# Side chains at the interface of a minibinder and a DUF5666 protein

A tryptophan on one of the target's helices offers its broad, flat ring to a binder, with a proline on one side and an arginine on the other. The target is a DUF5666 domain-containing protein from Pseudomonadota, possibly just one domain of it, and its partner here is a helical minibinder of 82 residues. All the structures and binding effects that follow come from computation, and none has been measured.

Target sequence: MQMPQLIRHCLAGLLLMAAGLSAAFAHHGWRWTDDGRFELTARVEKASLGNPHGVLTMDADGSKWVVEVGQPWRNEQAGLTDSMLAKGATLTVVGKRSANAKEQRMKAERIIIDGKNFDLYPERLPDGKK

Starting binder: MQELYLKVYDLVNKVTDPRDKYLLSDILDVIHSADGGGVAPDFELIKEVVEEVLKRAGASEEQVREFMEFIEQQKKEVLAAQ

Here is the predicted structure of the unmutated complex.
Amino acid sequence: MQMPQLIRHCLAGLLLMAAGLSAAFAHHGWRWTDDGRFELTARVEKASLGNPHGVLTMDADGSKWVVEVGQPWRNEQAGLTDSMLAKGATLTVVGKRSANAKEQRMKAERIIIDGKNFDLYPERLPDGKK
Amino acid sequence: MQELYLKVYDLVNKVTDPRDKYLLSDILDVIHSADGGGVAPDFELIKEVVEEVLKRAGASEEQVREFMEFIEQQKKEVLAAQ
């Protein structure tokens, strides 16, 4: 009976999809972050956009922060450029901060500059498409 | 594993479906996290996801086979280095 083979392929497909889309897989680059959405307005001290992802060093009233931004293709698709991130630029970063309260580090889902949104992870934002 | 990362990254730029880009983005994180941890990544997961994305993007059977062979070669090189 050929139906057992179809059932086996369906079950294998479901297991692969579950493994590929599991919470562990979906959270792979975000595991160190807290669940709550966090907002930071700060001034850029240094920016580096490259693989595996961009990194900003920022100053928020004397507090030093490390902000992870997207893989290069994400920053490019959002329209975020090196010139927008020059030293001294003021940004609002929306994303997830480190679950370790002593660590001033966050991962950006959205960058806001002069009221304009640059969505690095639009799939993670309730209103993210633009 | 830098070669594998760059080859998958190149595929992100070639696909147009945002869902496929997001899947490949997660695969890049899998590769990077394993490299930073000094462990081999889940090569079977990488192969399955990349194969599905290639097929949806209309890659030929030869293109899919060549990519799968490349991933398999990367796996062999990682295991041989242990």

That tryptophan is Trp73. In the starting model, the binder's first two helices meet around it, while the third touches the target's Phe25. Each trial makes one substitution in the template, meaning the best binder so far, and is judged against it. Substituted residues always belong to the binder.

1. What does Asp26Asn do in the binder's second helix? It makes predicted binding much weaker. The aspartate rests against the target's Phe25, and the variant cannot be placed reliably on the target. Asparagine keeps the shape but drops the negative charge, a difference that the Phe25 contact alone does not make important in any obvious way.

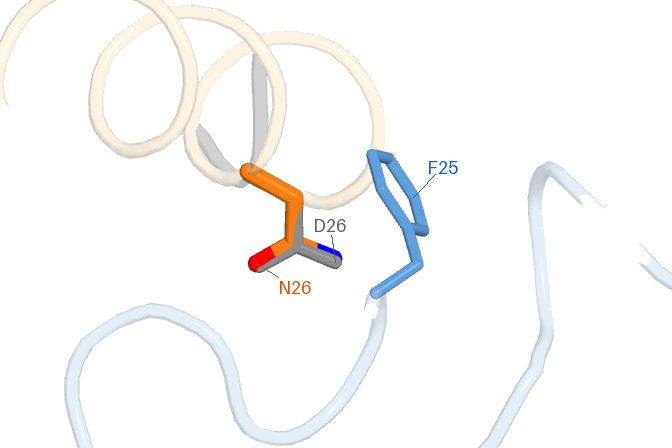
Asp26Asn is overlaid on the template's pose near target Phe25, with the old side chain gray, the new one orange and the target's residues blue. Only one of the repeated predictions is pictured each time, with dashes for its possible hydrogen bonds; the discussion ignores those that don't recur across predictions.

2. How does Ile27Tyr fare, one position along? It is predicted to diminish binding greatly. Ile27 has no consistent contact with the target, yet with tyrosine the binding arrangement becomes uncertain. No lost contact explains this, though the larger, more polar ring may disturb the binder's own packing.

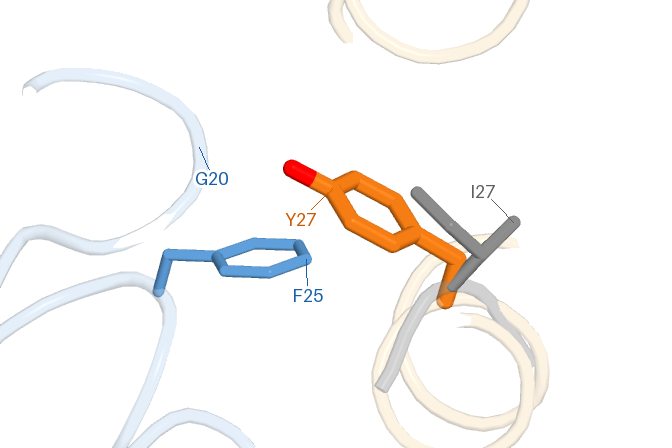
Ile27Tyr is overlaid on the template's pose, with target Gly20 and Phe25.

3. What about Tyr5Ile, in the first helix? Predicted binding is weaker. Tyr5 lies against the target's Asn51 and Pro52, hydrogen bonding to the former and to the backbone of the latter. The variant has no dependable pose. Isoleucine is hydrophobic but has neither ring nor hydroxyl, so it probably cannot hold this loop as tyrosine does.

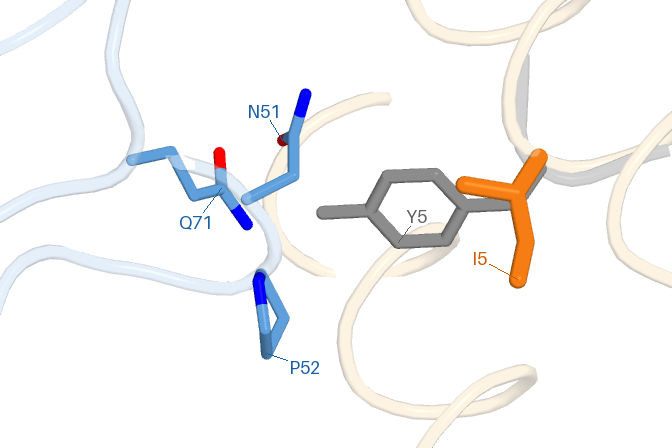
Tyr5Ile is superimposed on the template's pose beside target Asn51, Pro52 and Gln71.

4. What follows from Asp29Phe, in the second helix? A large drop in predicted binding. Asp29 hydrogen bonds to the target's Gln71, whereas the variant finds no convincing fit. Phenylalanine's side chain cannot make that bond, and its bulk may be hard to accommodate beside a polar partner.

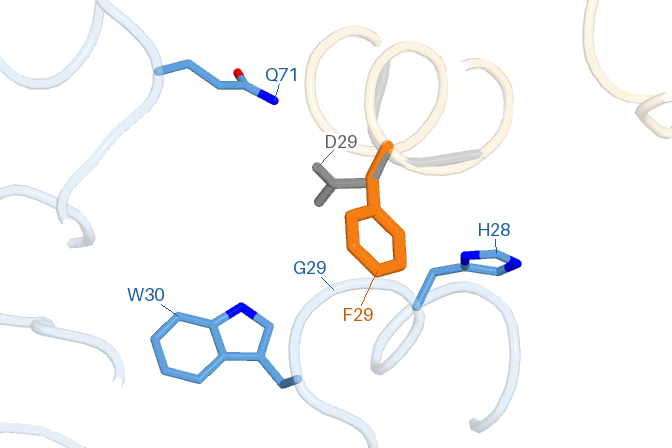
Asp29Phe is laid onto the template's pose among target His28, Gly29, Trp30 and Gln71.

5. How does the same helix take Tyr22Gln? Predicted binding is far weaker. The tyrosine nestles against the target's Trp73 and Glu123, and with glutamine the binder's position is unclear. A flexible amide is probably a poor substitute for an aromatic surface next to tryptophan.

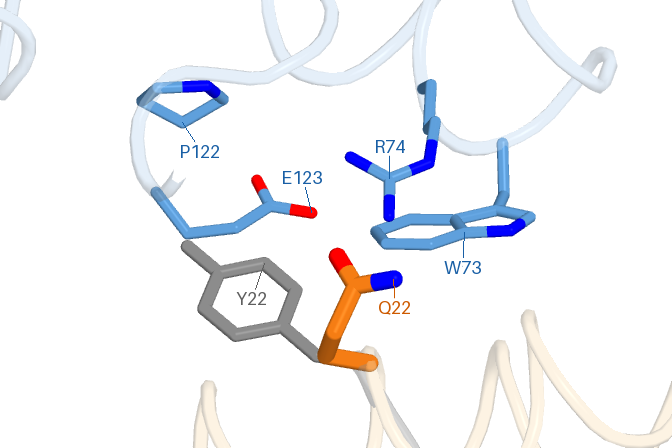
Tyr22Gln is overlaid on the template's pose near target Trp73, Arg74, Pro122 and Glu123.

6. What happens with Ser25Gly, also in the second helix? It is predicted to boost binding, and Gly25 enters the template. Serine touches the target's Trp73 and hydrogen bonds to Gln71 and Arg74, while glycine keeps only the backbone hydrogen bond to Gln71. The gains appear nearby: binder Tyr22 meets target Pro122, binder Asp26 forms a salt bridge with target Arg74, and binder Asp29 hydrogen bonds to target Tyr121. Glycine usually costs a helix some stability, but here removing the side chain may let its neighbours settle closer.

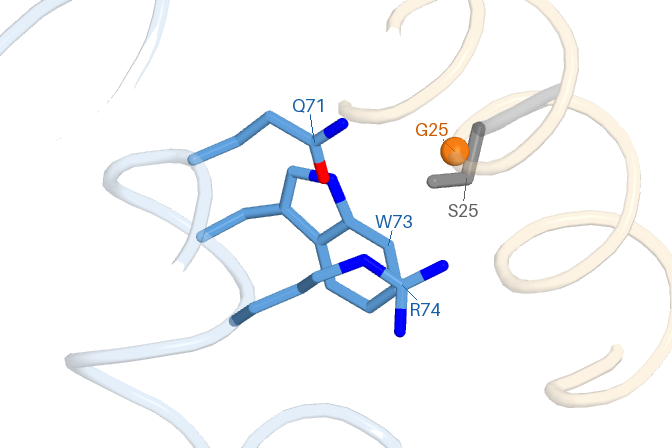
Ser25Gly is shown with target Gln71, Trp73 and Arg74.

7. What does Asp26Asn do with Gly25 in place? Predicted binding is much weaker. In this template, Asp26 pairs with the target's Arg74 but also sits near the negative Glu123. The variant cannot be positioned with confidence. Removing the charge should ease that repulsion, so the result suggests that the salt bridge is worth more.

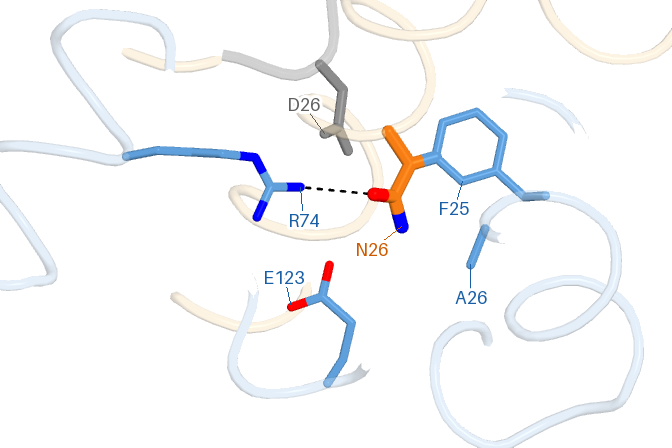
Asp26Asn appears with target Phe25, Ala26, Arg74 and Glu123.

8. How does Asp29Met compare with the template? It is predicted to diminish binding sharply. Asp29 now hydrogen bonds to the target's Gln71 and Tyr121, leans on that tyrosine and forms a salt bridge with Lys107. Methionine yields no reliable complex. Since a flexible hydrophobic side chain suffers as the rigid phenylalanine does, polarity seems to matter here.

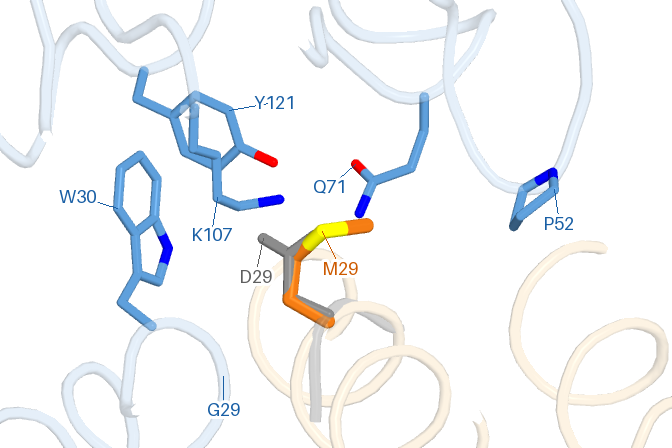
Asp29Met is laid onto the template's pose near target Gln71, Lys107 and Tyr121.

9. What comes of Tyr9Trp, in the first helix? Far weaker predicted binding. Tyr9 fits against the target's Pro72 and Trp73 and hydrogen bonds to the Trp73 backbone, while the variant's placement is uncertain. Being aromatic is apparently not enough: tryptophan is larger, and its hydrogen bond donor sits in a different place from tyrosine's hydroxyl.

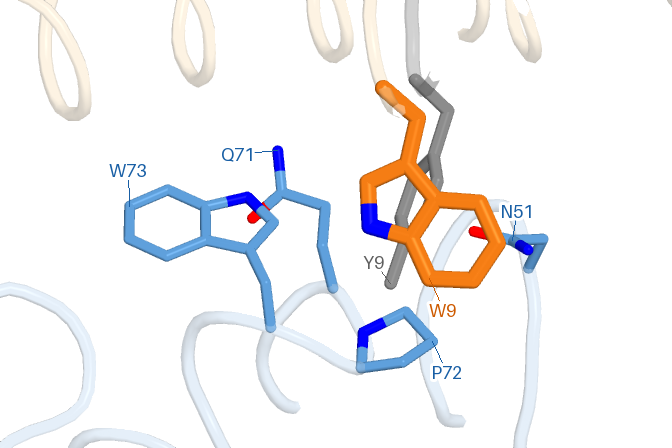
Tyr9Trp is shown beside target Asn51, Gln71, Pro72 and Trp73.

10. And Tyr5Glu, a turn earlier? Predicted binding is much weaker, and no trustworthy pose remains. Glutamate has no ring to lay against the target's Asn51 and Pro52, and when charged it cannot donate a hydrogen bond as tyrosine can. Taken with isoleucine, it suggests that this loop favors a ring and a hydroxyl together.

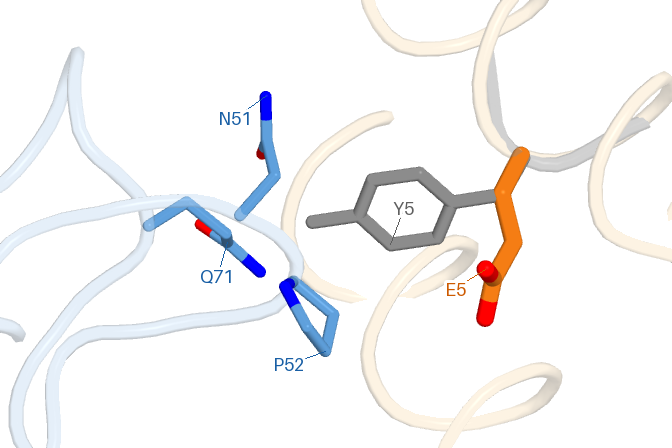
Tyr5Glu is superimposed on the template's pose beside target Asn51, Pro52 and Gln71.

11. What is the effect of Pro18Ile, near the start of the second helix? Predicted binding is stronger, so Ile18 joins Gly25 in the template. Proline makes no lasting contact, whereas isoleucine rests against the target's Gln77. Its branched side chain plausibly extends the packing along the target helix that carries Trp73, since even a polar glutamine offers some hydrocarbon surface.

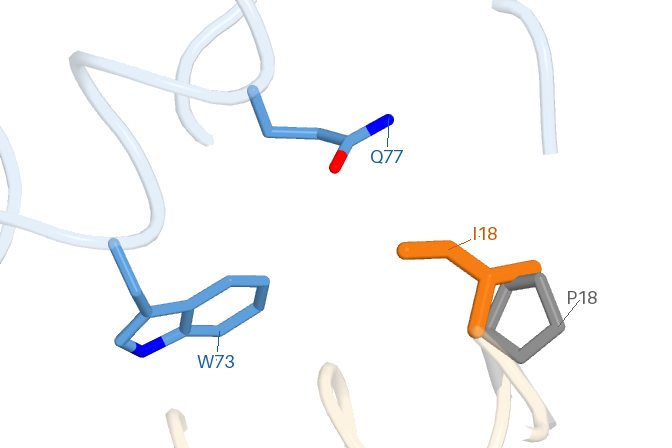
Pro18Ile appears near target Trp73 and Gln77, with the old binder laid onto the new pose.

12. How does Asp26Asn fare alongside Ile18? It is predicted to diminish binding greatly. Aspartate touches the target's Phe25 and pairs with Arg74, but asparagine only grazes Arg74 and Glu123. The binder shifts, and its Asp29 trades target Lys107 for Arg74 as a salt bridge partner. Binder Gly25 and Leu28 also lose their backbone bond and packing, respectively, with target Gln71. One missing charge seems able to unsettle a whole stretch of helix.

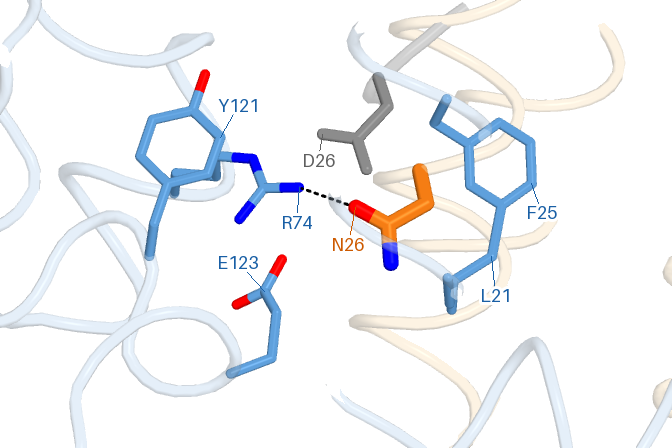
Asp26Asn is shown among target Leu21, Phe25, Arg74, Tyr121 and Glu123.

13. What about Gly36Glu, toward the far end of the second helix? This substitution is predicted to boost binding and is carried into the template. Glycine has no regular partner, while glutamate reaches the target's Arg105, on a strand, and forms a salt bridge. It also comes near the target's Glu68, but the attraction appears to outweigh that repulsion.

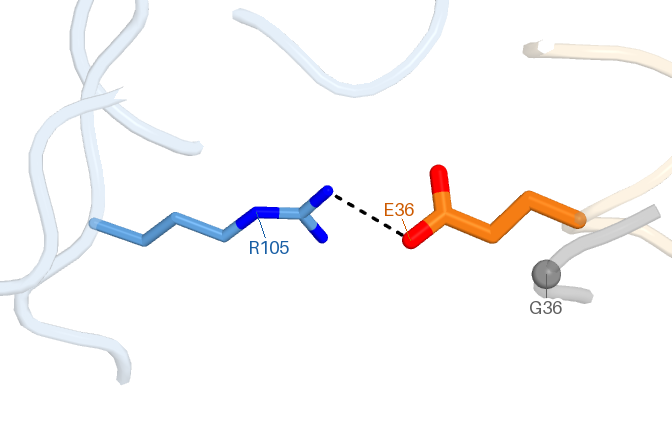
Gly36Glu is shown with target Arg105.

14. Where does Asp26Asn stand once Glu36 is present? Predicted binding is weaker, though the drop is smaller than before. Asparagine lies against the target's Phe25 and hydrogen bonds to Arg74 and Glu123. However, the salt bridge is gone, as is the backbone hydrogen bond from binder Tyr22 to Arg74. The neutral contacts seem to compensate only in part.

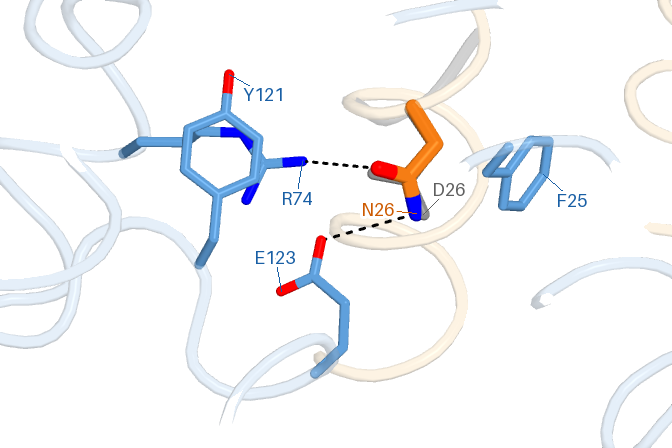
Asp26Asn appears beside target Phe25, Arg74, Tyr121 and Glu123.

15. What does Lys21Arg do in the second helix? It is predicted to diminish binding. Arginine keeps lysine's contact with the target's Trp73 and adds a hydrogen bond to Gln77, but the binder moves. Its Val30 gains target Phe25 and its Glu36 leaves target Glu68, while its Tyr22 loses the backbone bond to target Arg74 and its Ser33 parts from target Gly29. The shift may cost more than the new contacts return.

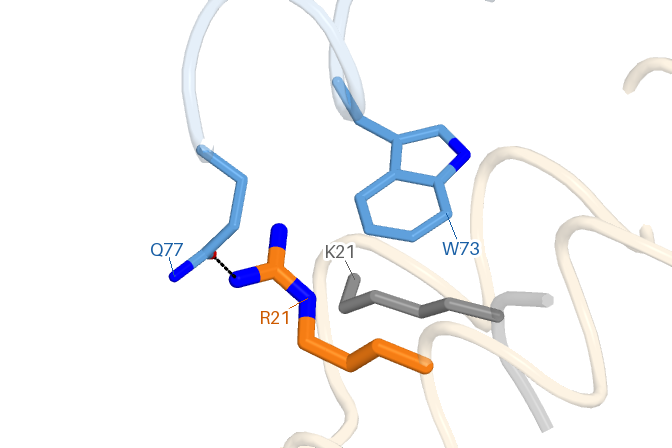
Lys21Arg is shown with target Trp73 and Gln77.

16. How does Asp26Leu turn out? Predicted binding is far weaker. Leucine branches much as aspartate does, but offers the target's Arg74 neither a charge nor a side-chain hydrogen bond, and the variant has no well-defined pose. As with asparagine, a similar shape appears insufficient.

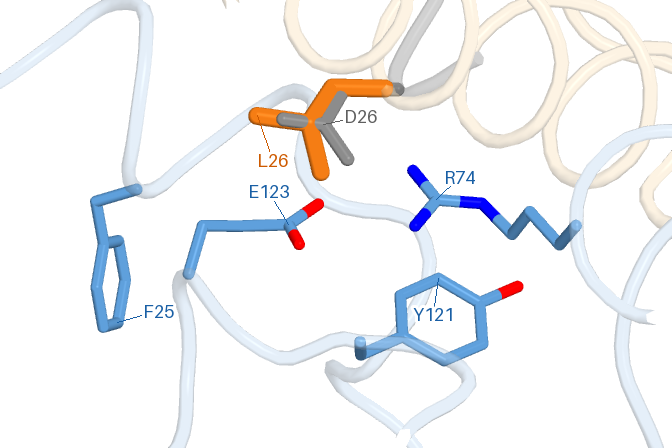
Asp26Leu is drawn among target Phe25, Arg74, Tyr121 and Glu123.

17. What follows from Gly37Ala, late in the second helix? Predicted binding is essentially unchanged, and the template keeps glycine. Neither residue engages the target consistently, which probably explains why the extra methyl group matters little. Elsewhere, binder Val49 picks up a contact with target Phe25, without clear benefit.

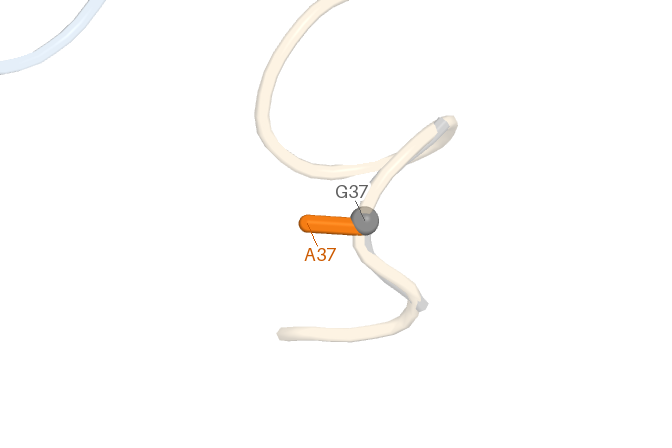
Gly37Ala is shown with no target residue close enough to draw.

18. What happens with Glu36Leu, next door? Predicted binding becomes much weaker. Leucine gives up the salt bridge to the target's Arg105 and finds no steady partner, and binder Tyr22 loses its backbone bond to target Arg74. New packing, of binder Tyr22 on target Lys130 and of binder Ile27 and Val49 on target Phe25, does not make up for it. Leucine and glutamate both suit helices, so glutamate's advantage probably lies in its charge.

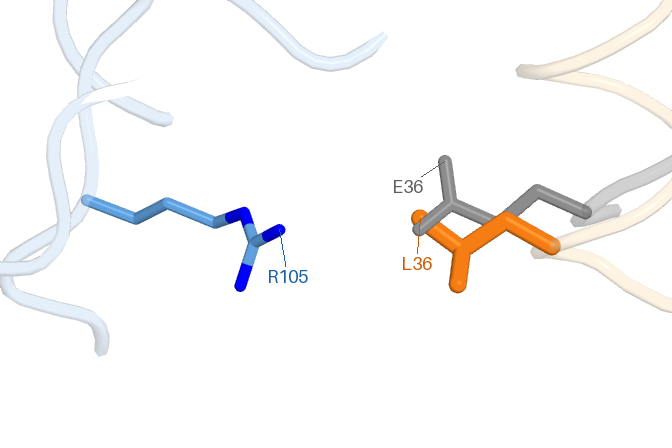
Glu36Leu is shown with target Arg105.

The best design of the series carries Pro18Ile, Ser25Gly and Gly36Glu. Its predicted binding is much stronger than that of the starting binder, and its interface is modelled with confidence.

Final binder: MQELYLKVYDLVNKVTDIRDKYLLGDILDVIHSADEGGVAPDFELIKEVVEEVLKRAGASEEQVREFMEFIEQQKKEVLAAQ

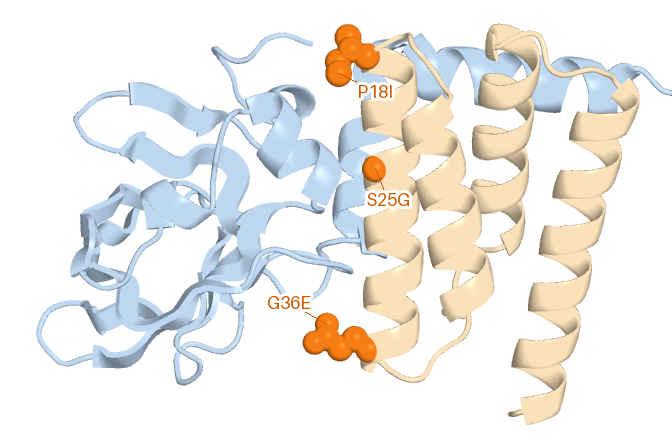
The final complex has the target in pale blue and the binder in pale orange, with orange spheres for the side chains that differ from the start.

So what does this target want from a binder? The predictions favor tyrosines at binder positions 5, 9 and 22, the first against the target's Asn51 and Pro52 and the others against Trp73. At positions 5 and 9, ring packing comes with a hydrogen bond to the target's backbone. Isoleucine at binder position 18 extends the packing to target Gln77, and glycine at 25 seems to leave room for a closer fit beside target Gln71.

The predictions also favor a row of acidic side chains along the second helix, each facing a positive target residue: Asp26 opposite Arg74, Asp29 opposite Lys107 and Glu36 opposite Arg105. Every neutral residue tried in place of these gives weaker predicted binding, even where a target glutamate lies close by.

Besides neutralizing those acids, the changes to avoid, on these predictions, are replacing the tyrosines, putting a bulky tyrosine at binder position 27 and exchanging Lys21 for arginine. An added contact is best judged by what happens to the rest of the modelled interface.